# A minibinder against a Burkholderiales MaoC-like protein

The starting design was a 63-residue minibinder that lay along a strand of its target, a MaoC-like domain-containing protein from Burkholderiales. All structures and binding outcomes here were computed rather than measured.

Target: MGPTIIEGANEPLSYLSELEIGHQYHIGKTIIPLDGALAFANAFDPFSFHIDPEAAKDSMFGELIVSGLQSLTVIHTLSVVGGFLIEDPLICGAGIDELYFIKPIHPDEILDVTARVIETKPPREGRDYGIARVKYWTKNPKGETVMTFIDNHVMRNVRKR

Starting design: DEELLRFVRIAREIKKELGAKPVPWPILEVETPEGIRYSIRFEKDGKFYELILRGDELTIREL

Here is the predicted structure of the unmutated complex.
């Protein structure tokens, strides 16, 4: 059974025709617990500095850090489960651009996520959907940006029915 | 951040008491029209659950 749809955020990403380029959203906050970070890394990203706290002390990072791949999925989870990305008007993803892992993310650290519509691509003739390009910033407790990416969301253009 | 960290403690204790297995899912804090919602998902005995805190109301539901 997939995740149950939770009620929408205060300001969900709306139909393409209603979006304002430059508009900023507060997506929410998230924490990646240590046990979950280890579970992900052992399954999908088993570098020593992601799975072994003692080995991580001898790494260039000096301590255990969260897999960047997990961090991307976490921001997406926050967006979907948090109600920013809602099926209708959201149709699907069309790709991720300019994903940068800027600074290490640590387990149990509070992450604060904002997003901004940076571009919209209107429907081609005869279509009822286009692309919203949304840039996401993740910040750590020091206020530093630790990760950014642009997600290309295929969005229904106007409400129907 | 005090309410988010309080939820972290609540979630940790509940997962421990239930013997829930570690899963890669995060703790979430989201602003909704009905207020701030805190949540985490977890697994116990092959079933998946969501723990939700809103105000003082704590609920667990099976997914």

The binder's first strand made backbone hydrogen bonds from Ile27, Glu29 and Glu31 to target Ile31, Lys29 and Asn10, respectively. Binder Pro24, Pro26 and Leu28 rested against largely hydrophobic residues of the target's helices, while its N-terminal residues covered target Ile110. Salt bridges reached target Glu7, Lys29 and Asp35. Each trial altered the parent sequence, meaning the best design up to that point.

## The paired strand and the salt bridges

In trial 1, the complex bearing K15E+R37H was predicted to be far looser than that of the parent sequence. Lys15, on the binder's helix, had paired with target Asp35, and glutamate put like charges together. Histidine on the second strand lost Arg37's salt bridge to target Glu7 and its hydrogen bond to the backbone of target Val81. Either change could have hurt, and a new bridge from binder Arg12 to target Asp35 evidently did not compensate.

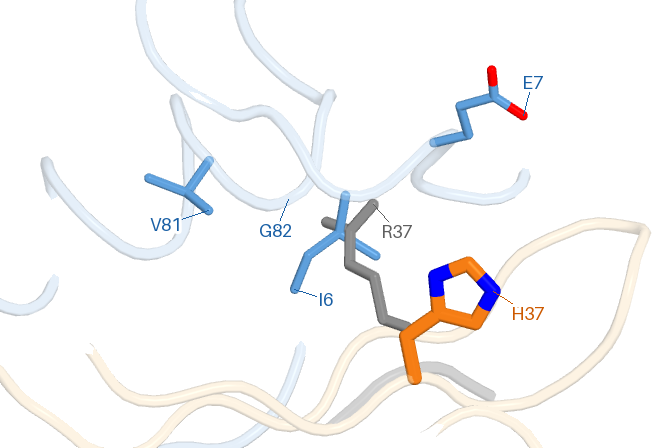
R37H near target Ile6, Glu7, Val81 and Gly82, with the old side chain gray, the new one orange and target residues blue. Each close-up shows one of several predicted models, with close polar atoms joined by dashes; the text follows the consensus of the predictions, so the two can differ.

For trial 2, E29D+R61Q, the predicted outcome was a large loss of affinity. The variant could not be placed reliably on the target. Binder Glu29 had both hydrogen-bonded to and lain against target Lys29, whereas Arg61, on the fourth strand, had no lasting contact. The shorter aspartate was therefore the likelier cause, perhaps because it suits strands poorly.

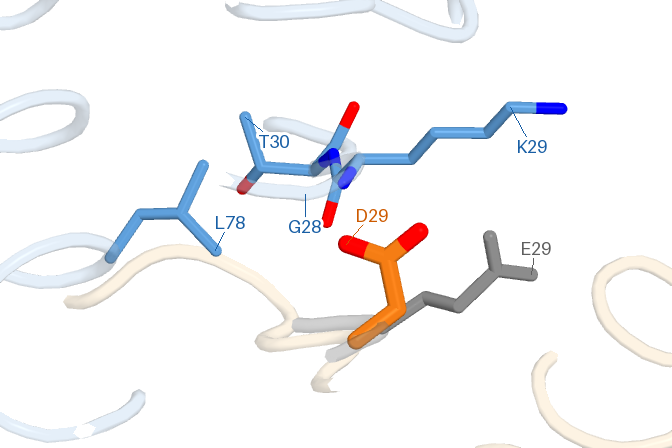
E29D laid onto the parent's pose, beside target Gly28, Lys29, Thr30 and Leu78.

With K15I+L28A, in trial 3, the binder was expected to bind far less tightly. No dependable binding mode emerged. Isoleucine could not replace the charge that Lys15 offered target Asp35, and alanine removed most of the first-strand side chain that had covered target Leu78 and Val81. The two effects could not be separated.

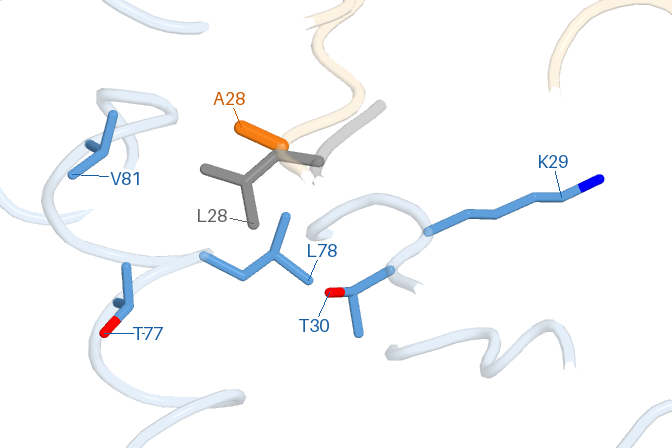
L28A laid onto the parent's pose, near target Thr77, Leu78 and Val81.

Trial 4 introduced P22E+E29P, and the computed verdict was strongly destabilizing for binding. The arrangement of the complex was left uncertain. Loop residue Pro22 had rested on target Asp35, where a glutamate would risk repulsion. Proline at binder position 29 lacks an amide hydrogen and probably disrupted backbone pairing with target Lys29.

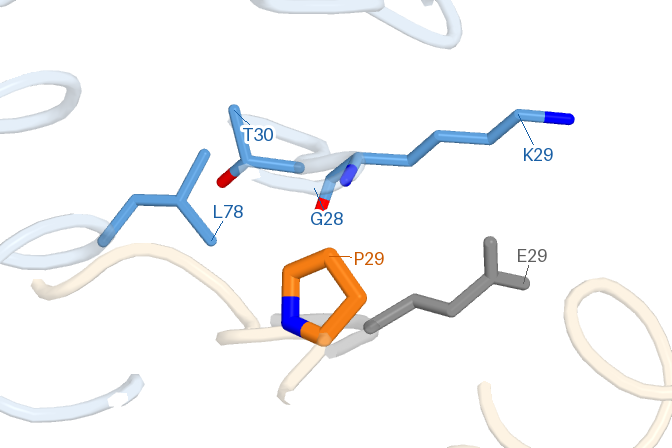
E29P laid onto the parent's pose, beside target Gly28, Lys29, Thr30 and Leu78.

## The N-terminal patch

Modelling of trial 5, D1E+R41M, indicated impaired binding. Glutamate at the binder's N-terminus still touched target Ile110 but lost the salt bridge to target Lys29, suggesting that reach mattered as well as charge. On the second strand, methionine gave up Arg41's contact with target Val81. The backbone bond from binder Glu31 to target Asn10 also disappeared.

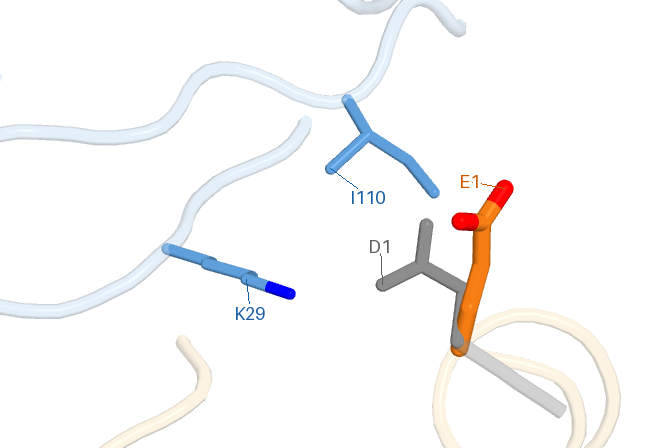
D1E beside target Lys29 and Ile110.

In trial 6, the complex bearing L4E+R61H was predicted to be much looser. Its geometry could not be settled. Leu4, on the binder's helix, had nestled among target Lys29, Ile31 and Ile110, and burying a carboxylate against two isoleucines would be costly. That seemed a likelier cause than the replacement at binder position 61, which had no persistent partner on the target.

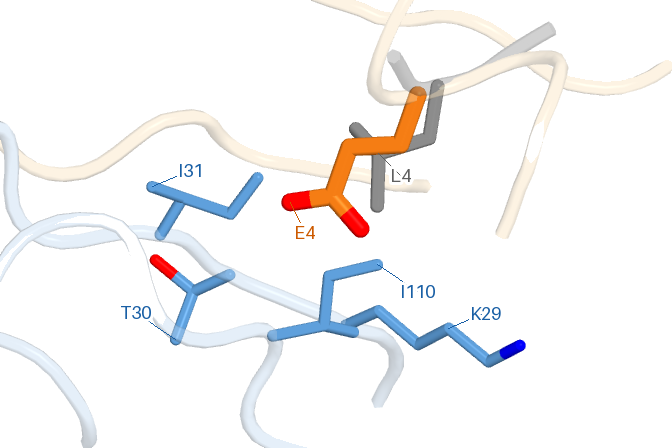
L4E laid onto the parent's pose, among target Lys29, Thr30, Ile31 and Ile110.

## The first strand and its surroundings

For trial 7, E31K+R37K, the prediction was essentially no change in affinity. Binder Lys31 kept the bond to target Asn10, which uses only backbone atoms, and lay against target Gly8 and Ala9. Binder Lys37 lost the bridge to target Glu7 and only grazed target Val81. These changes were either minor or offsetting, and neither replacement was kept.

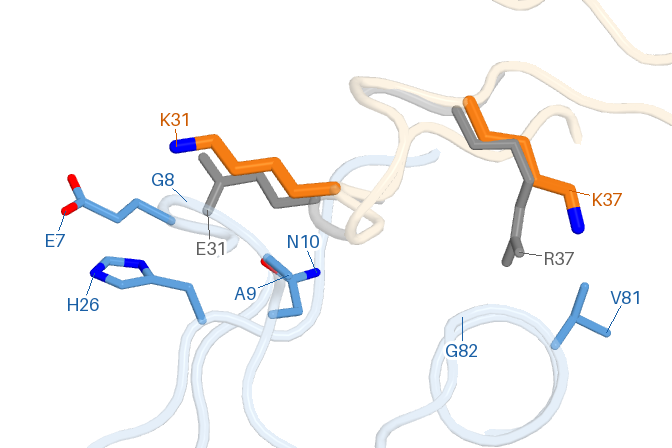
E31K+R37K near target Glu7, Gly8, Ala9, Asn10 and Val81.

With P26Q+E29M, in trial 8, the binder was expected to bind much less tightly. It found no well-defined position. Loop residue Pro26 had fitted against target Val74 and Thr77, a surface probably better suited to a rigid nonpolar ring than to flexible, polar glutamine. Methionine also removed the negative charge beside target Lys29.

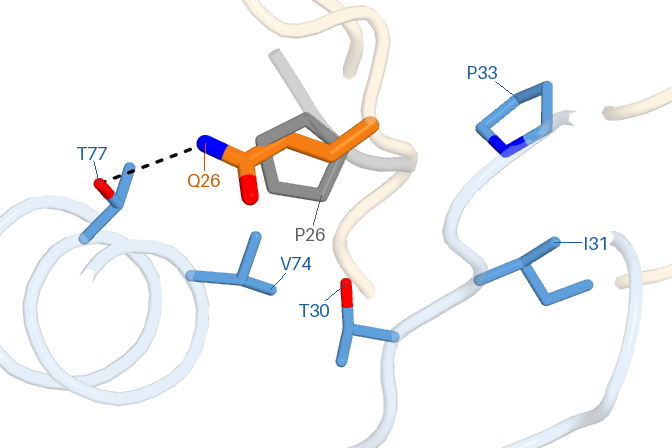
P26Q near target Thr30, Ile31, Pro33, Val74 and Thr77.

Trial 9 introduced P24T+E31S, computed to be strongly destabilizing for binding. Threonine in the binder's loop touched target Ala39 and Phe40 but lacked Pro24's backbone hydrogen bond to target Gln70. Binder Ser31 met target Ala9 without bonding to Asn10. Losing proline's rigidity may have unsettled the loop and the following strand, although neither replacement was tested alone.

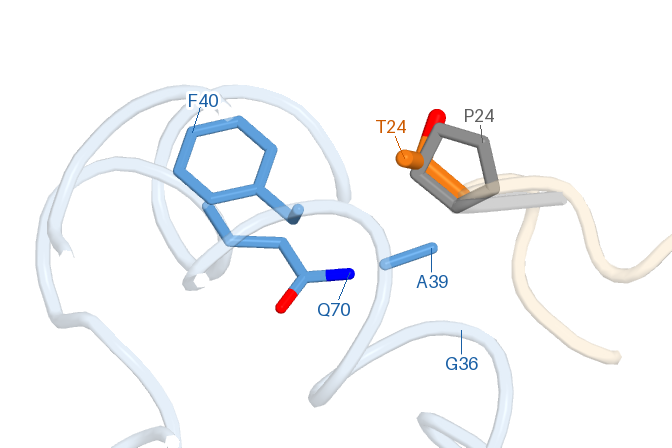
P24T near target Gly36, Ala39, Phe40 and Gln70.

In trial 10, the complex bearing D1S+E29R was predicted to be far looser. No trustworthy structure was obtained. Both replacements removed acidic binder residues around target Lys29: serine could not form Asp1's salt bridge, and arginine presumably brought repulsion into the paired strand.

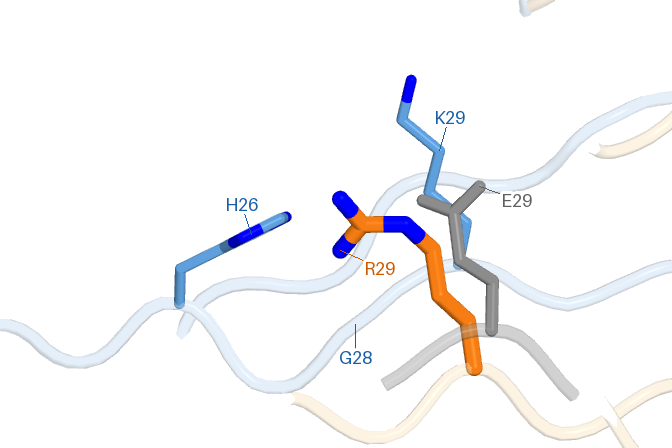
E29R laid onto the parent's pose, beside target His26, Gly28 and Lys29.

For trial 11, R37K+R54L, predicted affinity stayed about the same. The two arginines, on the binder's second and third strands, had each formed a salt bridge with target Glu7. Lysine merely brushed target Val81 and leucine had no stable contact, so those bridges appeared dispensable, as exposed ion pairs often are. The variant was not adopted.

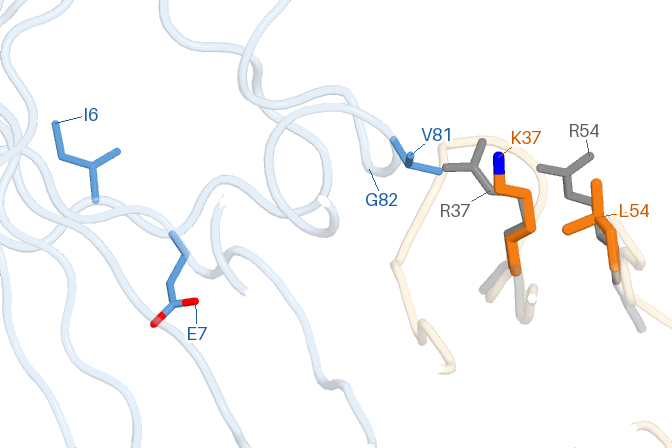
R37K+R54L near target Ile6, Glu7, Val81 and Gly82.

With L28V+R61N, in trial 12, the binder was expected to bind about as tightly. Valine, hydrophobic and well suited to strands, retained target Leu78 while losing Val81, and binder position 61 remained without a steady partner. A modestly smaller side chain thus seemed tolerable at position 28. The starting design remained the parent sequence.

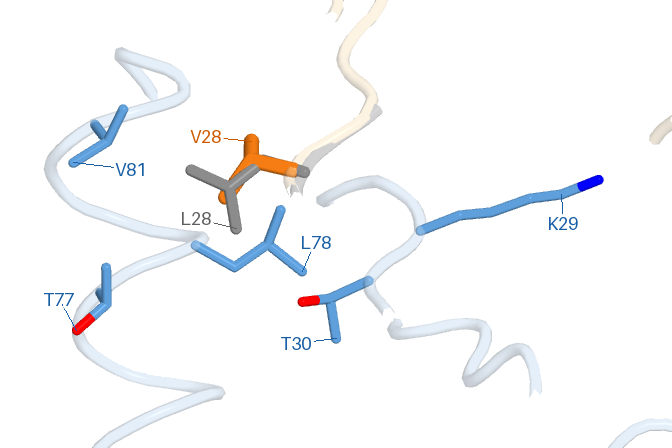
L28V near target Thr77, Leu78 and Val81.

## The loop, strand and helix contacts

Modelling of trial 13, V23I+R54L, indicated improved binding, and this variant became the parent sequence. In the binder's loop, Val23 had skimmed target Gly36, and the larger isoleucine lightly touched Ala39 as well. Leu54 gave up the bridge to target Glu7.

Elsewhere, binder Trp25 settled onto target Thr77 and Val81, and binder Arg12 paired with target Asp108, while Pro24 lost its bond to target Gln70. A reseated loop burying more tryptophan surface could explain the gain, though neither replacement could be credited alone.

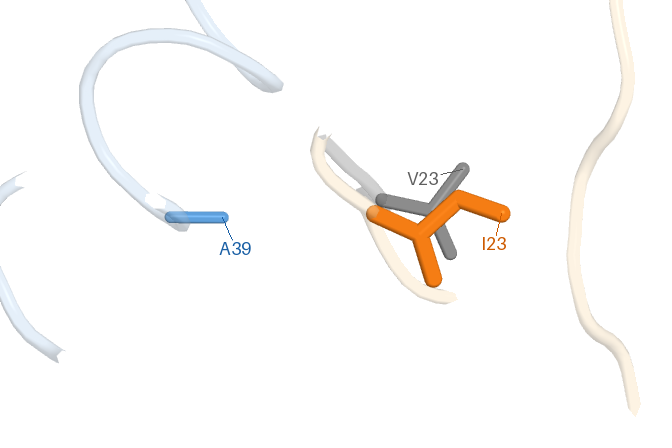
V23I beside target Ala39.

In trial 14, the complex bearing L5K+E29R was predicted to be far looser than that of the new parent sequence. On the binder's helix, lysine kept only a trace of Leu5's hydrophobic contact with target Ile110. Binder Arg29 preserved backbone pairing with target Lys29 but set two positive charges side by side. Both plausibly contributed, and the bridge from binder Arg12 to target Asp108 was also lost.

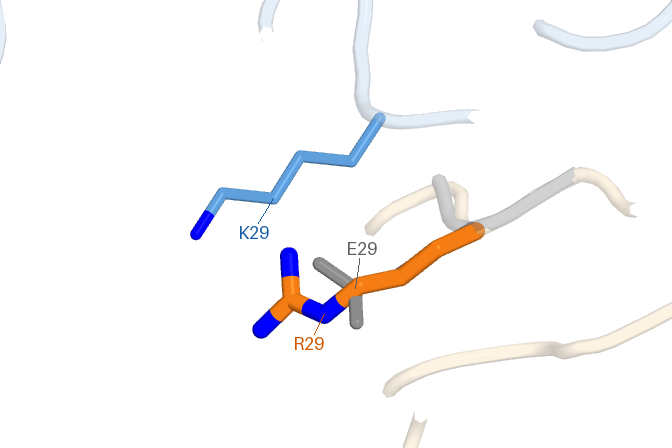
E29R beside target Lys29.

For trial 15, L5A+P24Y, the predicted outcome was a large loss of affinity. Alanine no longer reached target Ile110. Tyrosine extended Pro24's contact with target Phe40 to Gly36, Ala39 and Phe44, but binder Trp25 came away from target Val81. The wider contact apparently could not make up for lost helix packing or an altered loop.

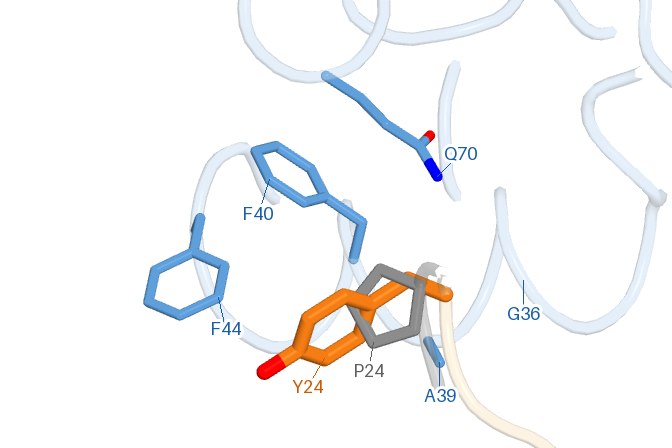
P24Y among target Gly36, Ala39, Phe40, Phe44 and Gln70.

With E31S+I40T, in trial 16, the binder was expected to bind more tightly, and both replacements were carried forward. Binder Glu31 had by then only leaned on target Ala9; serine kept that contact and restored the backbone bond to target Asn10. On the second strand, threonine lost Ile40's faint contact with target Pro33, which offered no explanation for a gain. The restored bond may have helped, but serine had not formed it in trial 9, so any benefit seemed to depend on context.

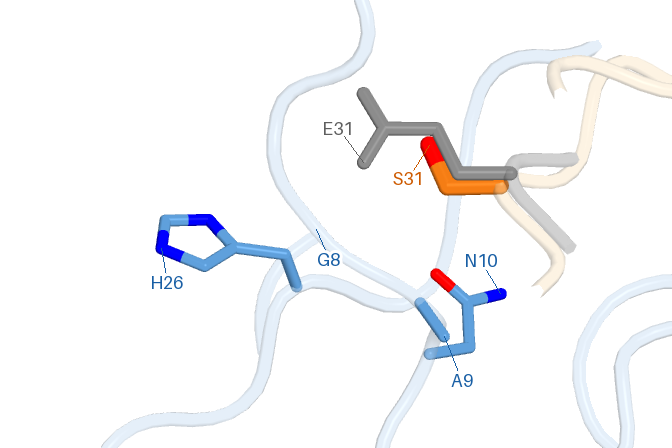
E31S near target Gly8, Ala9, Asn10 and His26.

Trial 17 introduced L4F+W25P, and the computed verdict was strongly destabilizing for binding. Phenylalanine on the binder's helix added target Lys29 and Thr30 to Leu4's contacts with Ile31 and Ile110. Proline in the loop surrendered Trp25's hold on target Thr77 and Val81 and scarcely reached target Pro33. Binder Lys15 also parted from target Asp35. Loss of the tryptophan was a plausible cause, although crowding by phenylalanine could not be excluded.

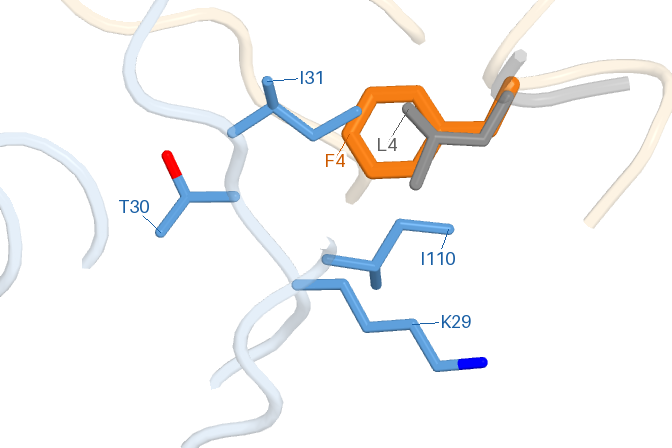
L4F among target Lys29, Thr30, Ile31 and Ile110.

## The whole interface

The best design came from trial 16. It carried V23I+E31S+I40T+R54L and was predicted to bind far better than the starting design, with a confidently modelled interface.

Final design: DEELLRFVRIAREIKKELGAKPIPWPILEVSTPEGIRYSTRFEKDGKFYELILLGDELTIREL

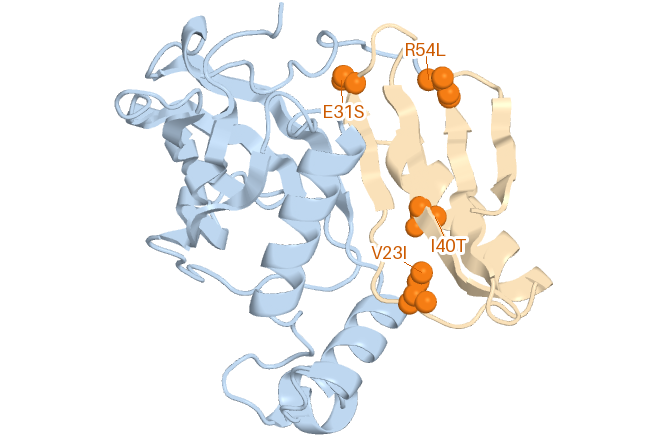
The final complex, with the target pale blue, the binder pale orange and the side chains of V23I+E31S+I40T+R54L as orange spheres.

The predictions favored a binder whose strand, at positions 27 to 31, paired with the target's backbone and was flanked by hydrophobic packing. That meant Leu4 and Leu5 on target Ile110, Pro24 on target Phe40, Trp25 and Pro26 across target Val74, Thr77 and Val81, and leucine or valine at position 28 on target Leu78. They also favored complementary charges, with Asp1 and Glu29 beside target Lys29, Lys15 opposite target Asp35, and Arg12 near target Asp108. Binder Ile23 and Ser31 suited the final combination, while bridges to target Glu7 appeared optional.

Because replacements came in pairs, lessons about single positions remained inferences. The clearest was to keep binder Glu29, since every variant lacking it was predicted to bind far worse. The predictions also argued against charges at binder positions 4 and 5, like charges facing target Lys29 or Asp35, trimming interface leucines to alanine, and replacing the loop's prolines or tryptophan.